User: The target is a DUF1488 family protein from Hyphomicrobiales.

Target sequence: MSENSPYPDCVKYHAENNSTIFAVTNDDGEVVAVHEVFLSSDAREVGRRTTGLPEEGFVRFRGVGPATIVKDEPEEGMRLWADTGREVWVDVTGIPDSASAAN

Starting minibinder sequence: MKSKDERIEEILDKIIKILRKSQEALFAILYVFKMREALKHYENPKALAQAKNYLESVRREIKRPKVIRKISKKNIKKVERLLDELEKVINN

Reply: All structures and outcomes discussed here are computed predictions, not laboratory measurements.

User: What happens with Leu30Arg and Phe33Asn together?

Reply: Both positions lie in the binder's second helix. Leu30 rests against target Val34, while Phe33 covers target Val32, Ala33, Val34, Thr51 and Gly52. The design scores below the starting sequence, which remains the baseline. No reliable bound arrangement emerges. Polar side chains probably suit this largely nonpolar patch poorly, though neither mutation can be blamed individually.

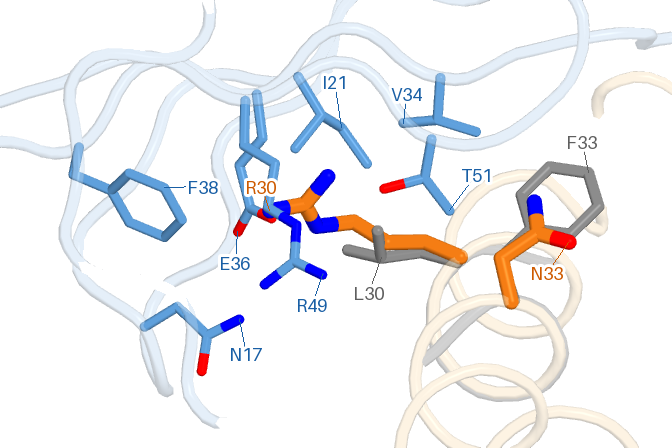
Leu30Arg and Phe33Asn are overlaid on the earlier design's pose, with old side chains in gray, new ones in orange and target residues, including Ile21, Val34 and Thr51, in blue. Throughout, dashed lines are the polar contacts of just the one model drawn; the description keeps to bonds found in a majority of the models.

User: What about Arg20Ala with Phe27Met?

Reply: Arg20, in the binder's first helix, forms a salt bridge with target Glu30 and a backbone hydrogen bond with target Val31. Phe27, in the second helix, touches target Lys12, Tyr13, His14 and Ile21. The pair scores about level with the baseline and is not kept.

Ala20 loses the salt bridge but retains the backbone bond, and Met27 reaches only target His14 and Ile21. Binder Gln23 gains a hydrogen bond to the backbone of target Cys10, while binder Tyr31 stops packing against target His14. Neither original side chain seems essential, although the changes could offset each other.

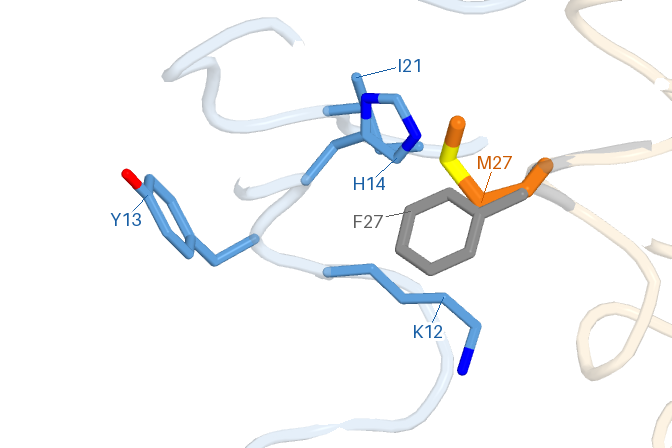
Phe27Met is shown with target Lys12, Tyr13, His14 and Ile21.

User: How do Tyr31Leu and Glu37Gln fare?

Reply: In the binder's second helix, Tyr31 lies against target His14 and hydrogen bonds to it and to target Glu16. Binder Glu37 only grazes target Arg49. The combination is computed to be unfavorable, so the baseline stands. The binder cannot be placed with confidence. Leucine's inability to make tyrosine's hydrogen bonds is a plausible cause, but Glu37Gln may contribute.

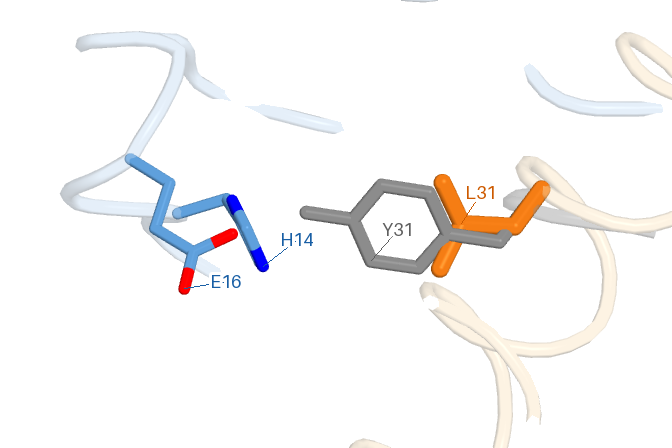
Tyr31Leu appears beside target His14 and Glu16.

User: What does Phe27Tyr do?

Reply: The binder's Phe27 ring sits against target Lys12, Tyr13, His14 and Ile21. Adding a hydroxyl leaves predicted affinity essentially unchanged, and phenylalanine stays. Tyr27 keeps those contacts and hydrogen bonds to the backbone of target Tyr13, while binder Lys34 gains a bond to the backbone of target Asn103. Such bonds may do little more than replace bonds to water.

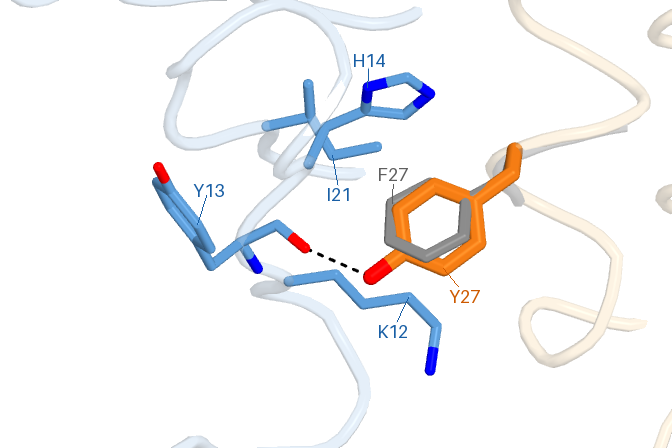
Target Lys12, Tyr13, His14 and Ile21 are drawn around Phe27Tyr.

User: And Gln23Gly?

Reply: Gln23 sits in the loop between the binder's first two helices, touching target Ala23, Thr25 and Val31. The mutation is expected to reduce affinity and is dropped. There is no dependable model of this complex, but glycine removes the side chain and makes the backbone more flexible, either of which could unsettle the loop's fit.

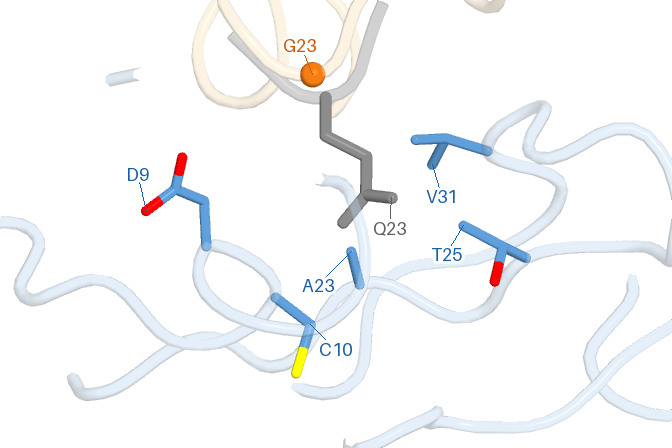
Gln23Gly is shown near target Cys10, Ala23, Thr25 and Val31.

User: What comes of Leu26Phe plus Lys66Glu?

Reply: Leu26, in the binder's second helix, nestles among target Lys12, Ile21, Ala23 and Val31. Lys66, in its fourth helix, has only marginal contact with target Glu3 and Asn4. This design scores below the baseline and is set aside. Its position on the target is uncertain. Phenylalanine may be too bulky for leucine's niche, although the charge reversal could also matter.

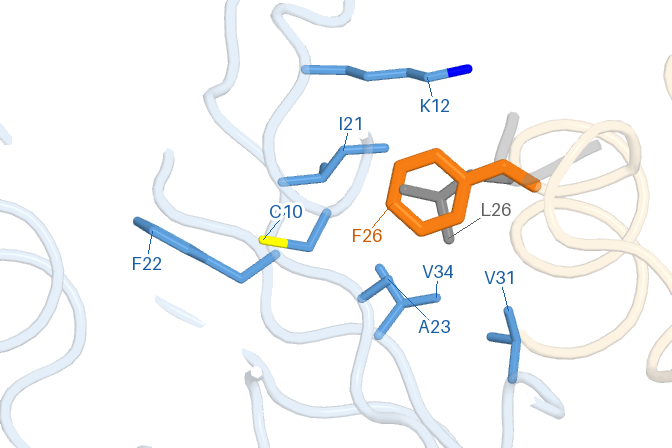
Leu26Phe appears among target residues including Lys12, Ile21, Ala23 and Val31.

User: How does Arg20Lys compare?

Reply: Binder Arg20 lies against target Glu30, pairs with its charge and bonds backbone to backbone with target Val31. The swap is computed to be neutral, so arginine remains. Lys20 reproduces all these contacts, suggesting that either positive side chain serves equally well.

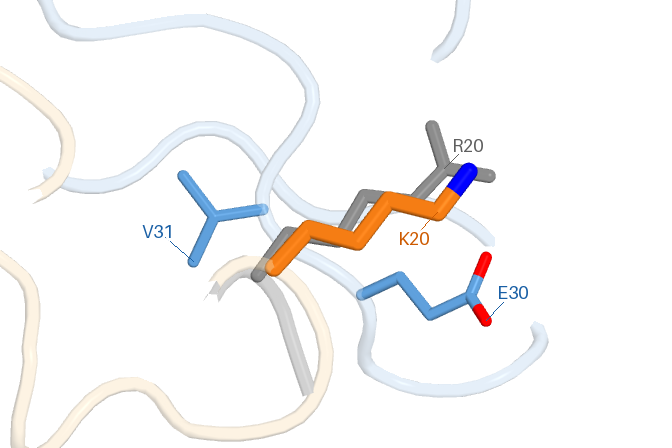
Arg20Lys is drawn with target Glu30 and Val31.

User: What about Phe27Ser with Lys34Ile?

Reply: Binder Phe27 covers target Lys12, Tyr13, His14 and Ile21, and Lys34, farther along the same helix, forms a salt bridge with target Glu36. Together the mutations are expected to reduce affinity, and neither is kept. The prediction settles on no convincing binding mode. Serine offers little packing surface and isoleucine cannot form a salt bridge, so either loss might be responsible.

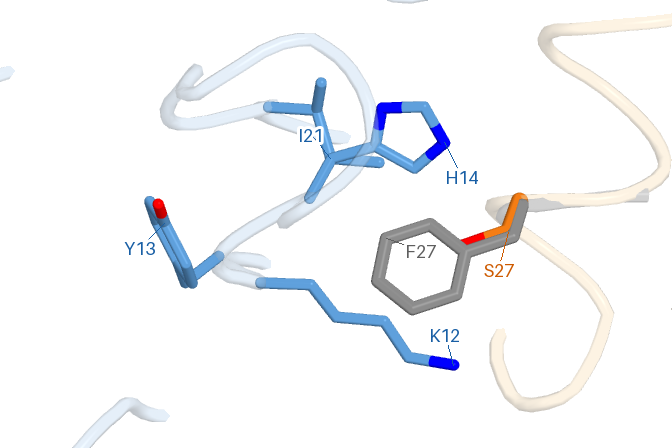
Phe27Ser is shown beside target Lys12, Tyr13, His14 and Ile21.

User: And Phe27Glu with Ile71Leu?

Reply: Binder Phe27 meets target Lys12, Tyr13, His14 and Ile21, whereas Ile71, in the binder's fourth helix, has no consistent target contact. The design scores far above the baseline and replaces it, carrying both mutations forward.

Glu27 still lies against target Lys12, His14 and Ile21, and adds a salt bridge to that lysine. Leu71 makes no lasting contact. Elsewhere, binder Glu24 gains a backbone hydrogen bond to target Lys12, and binder Glu37 forms a salt bridge with target Arg49. Glutamate plausibly helps by complementing the lysine's charge while its carbon chain preserves some packing, but this design alone cannot separate the two mutations.

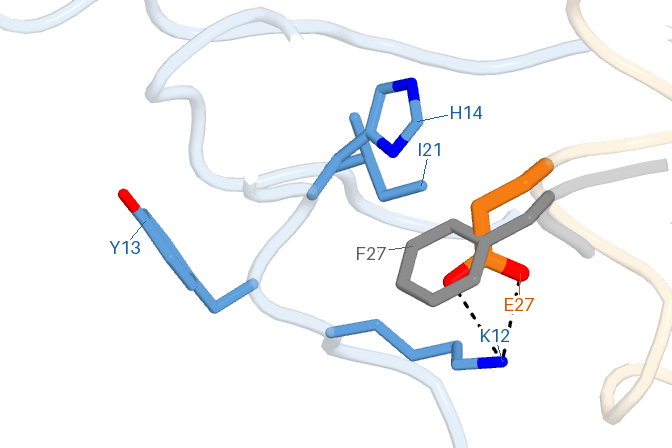
Phe27Glu is shown beside target Lys12, Tyr13, His14 and Ile21.

User: What does Val32Ala do?

Reply: The binder's Val32 belongs to the second helix but does not steadily touch the target. The mutation is computed to be favorable and joins the baseline. Ala32 has no regular target contact either, so contacts do not explain the gain. Alanine's greater helix propensity might stabilize the helix that carries much of the interface.

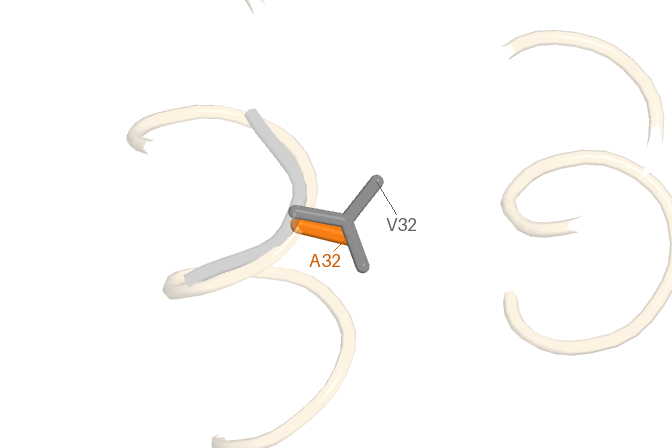
Val32Ala is shown with no target residue near enough to draw.

User: How does Glu24Asp fare?

Reply: In the current baseline, binder loop residue Glu24 engages target Lys12 through a backbone hydrogen bond and a salt bridge. The shorter side chain scores about the same and is not adopted. Asp24 keeps the backbone bond without the salt bridge, and binder Phe33 loses contact with target Gly52. This particular salt bridge therefore seems to add little.

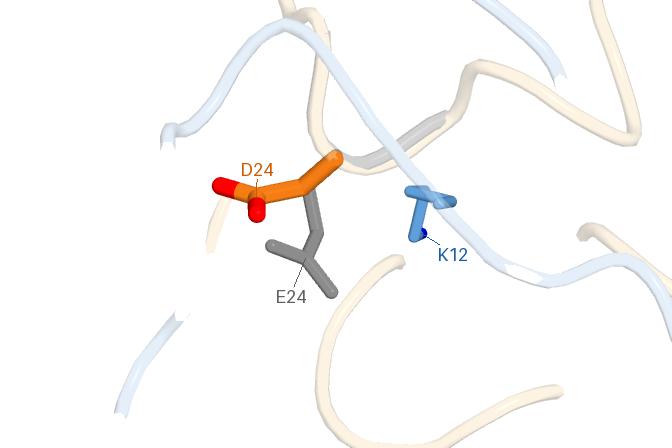
Glu24Asp appears with target Lys12.

User: What if Glu24Asp is combined with Glu27Phe?

Reply: Both binder glutamates form salt bridges with target Lys12. Glu24 also makes its backbone bond there, and Glu27 lies against target Lys12, His14 and Ile21. The pair is expected to reduce affinity greatly, so the baseline holds.

Phe27 retains the packing without the charge pairing, Asp24 only brushes the lysine, and binder Leu26 loses touch with target Val34. Since Glu24Asp alone is neutral, suspicion falls on position 27.

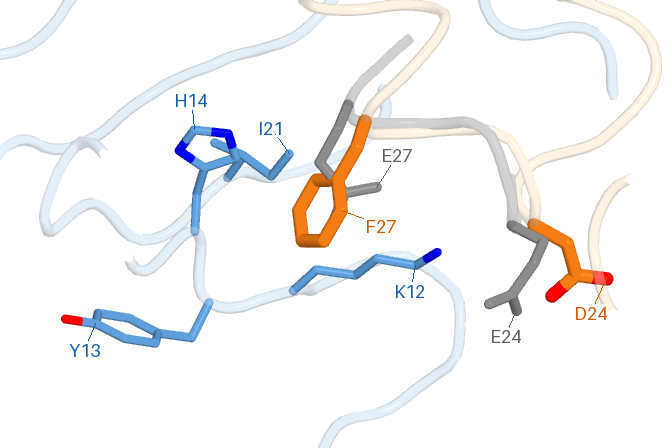
Glu27Phe and Glu24Asp are drawn with target Lys12, Tyr13, His14 and Ile21.

User: And Glu27Phe by itself?

Reply: Binder Glu27 combines its salt bridge to target Lys12 with packing against that residue and target His14 and Ile21. The reversion scores far below the baseline, and glutamate stays. Phe27 touches the same residues plus target Tyr13, but cannot pair with the lysine's charge. This isolates position 27 and suggests that Phe27Glu drives much of the earlier gain, with charge complementarity worth more here than an aromatic surface.

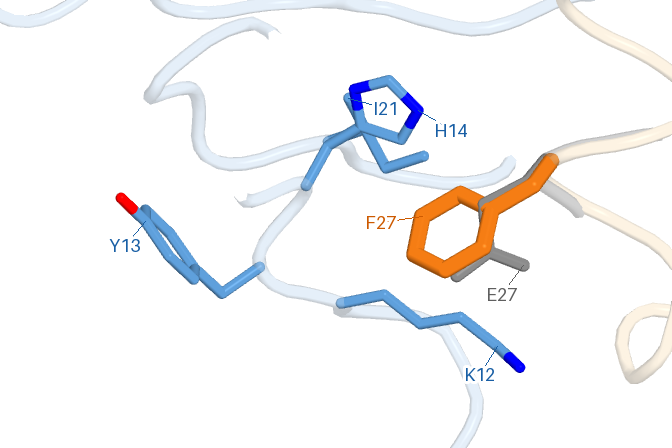
Glu27Phe appears with target Lys12, Tyr13, His14 and Ile21.

User: What happens with Lys21Tyr?

Reply: Lys21, in the binder's first helix, skims target Gly29 and Glu30. Expected affinity hardly moves, and the baseline is retained. Tyr21 settles against target Glu30, and binder Gln23 hydrogen bonds to the backbone of target Cys10. Meanwhile, binder Arg20 and Phe33 lose packing against target Val31 and Gly52, respectively, and binder Glu24 loses its salt bridge to target Lys12. The gains and losses may cancel.

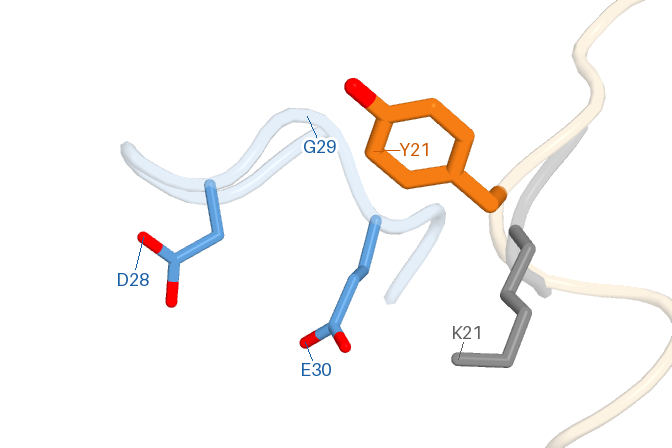
Lys21Tyr is shown near target Asp28, Gly29 and Glu30.

User: How about Leu30Ile?

Reply: Binder Leu30 reaches from the second helix to target Val34. Its isomer is computed to be strongly unfavorable and is not kept. Ile30 touches both target Ile21 and Val34, and binder Gln23 gains a hydrogen bond to the backbone of target Cys10. Binder Phe33 loses contact with target Val32, while binder Glu61 no longer sits near the like-charged target Glu16.

These mixed changes do not readily explain so large a drop. Isoleucine branches right beside the backbone, which may suit the helix or its fit against the target less well.

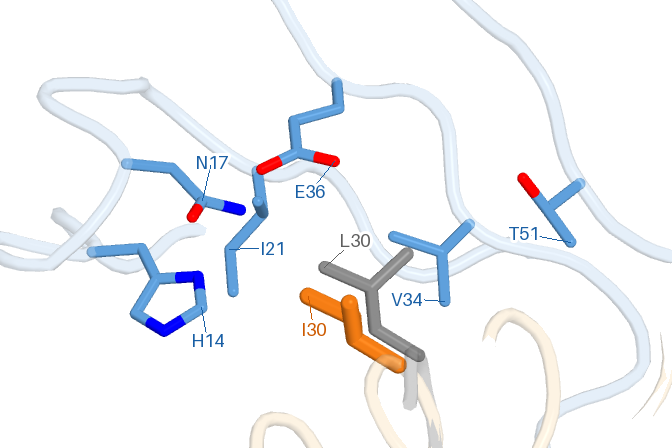
Leu30Ile is drawn among target residues including His14, Ile21 and Val34.

User: And Leu30Val?

Reply: This replaces the same binder leucine that rests on target Val34. The design scores far below the baseline, so leucine remains. Val30 contacts target Ile21 and Val34, while binder Leu26 loses its contact with the latter. Valine shares isoleucine's branching at the beta carbon, supporting the inference that this position needs a particular shape as well as hydrophobicity.

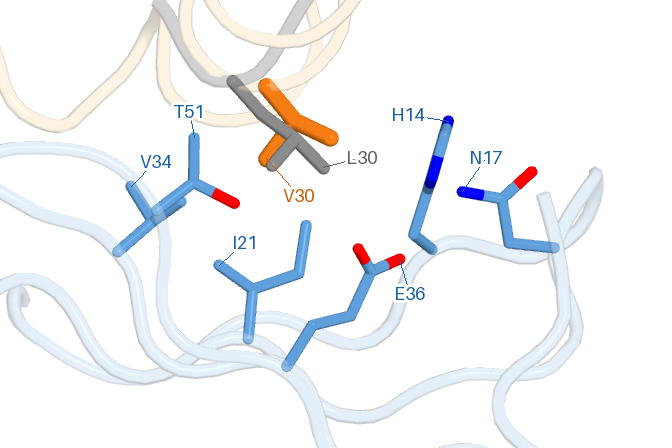
Leu30Val is drawn among target residues including His14, Ile21 and Val34.

User: Which design is best overall?

Reply: The one carrying Phe27Glu, Val32Ala and Ile71Leu. It scores far above the starting binder, and its interface is predicted with confidence.

Final sequence: MKSKDERIEEILDKIIKILRKSQEALEAILYAFKMREALKHYENPKALAQAKNYLESVRREIKRPKVIRKLSKKNIKKVERLLDELEKVINN

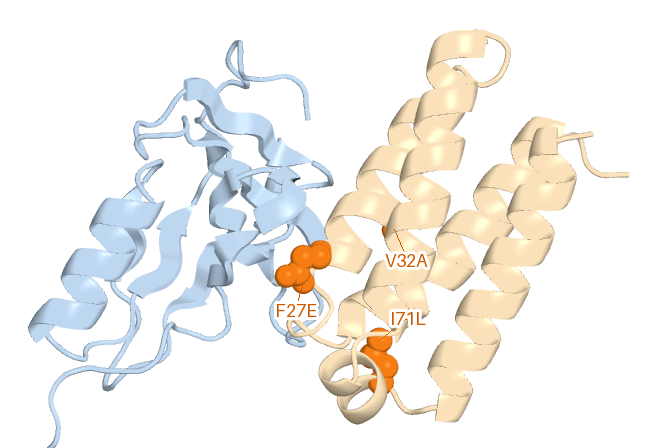
The whole final complex is shown with the target in pale blue, the binder in pale orange and the side chains that differ from the start as orange spheres.

User: What does this target want from a binder?

Reply: The predictions favor a helix that lays nonpolar side chains on the target's strands, with polar partners alongside. The clearest preferences are glutamate at binder position 27, facing target Lys12, and leucine at position 30, against target Val34. They also favor glutamine over glycine in the binder's loop at 23, and alanine over valine at 32, outside the direct contacts.

The modelled interface further rests on the binder's aliphatic Leu26, aromatic Phe33, hydrogen-bonding Tyr31 and positive Lys34, although the evidence for each comes from paired mutations. Binder Ile29 against target Val31 and binder Arg60 paired with target Glu16 are untested, and Leu71 has no separately demonstrated benefit. Binder positions 20, 21 and 24 appear more tolerant.

In the binder, the predictions argue against giving up the negative charge at 27, placing beta-branched residues at 30 or putting glycine at 23. More tentatively, they discourage extra bulk at 26, polar residues at 30 and 33, and purely nonpolar ones at 31 and 34.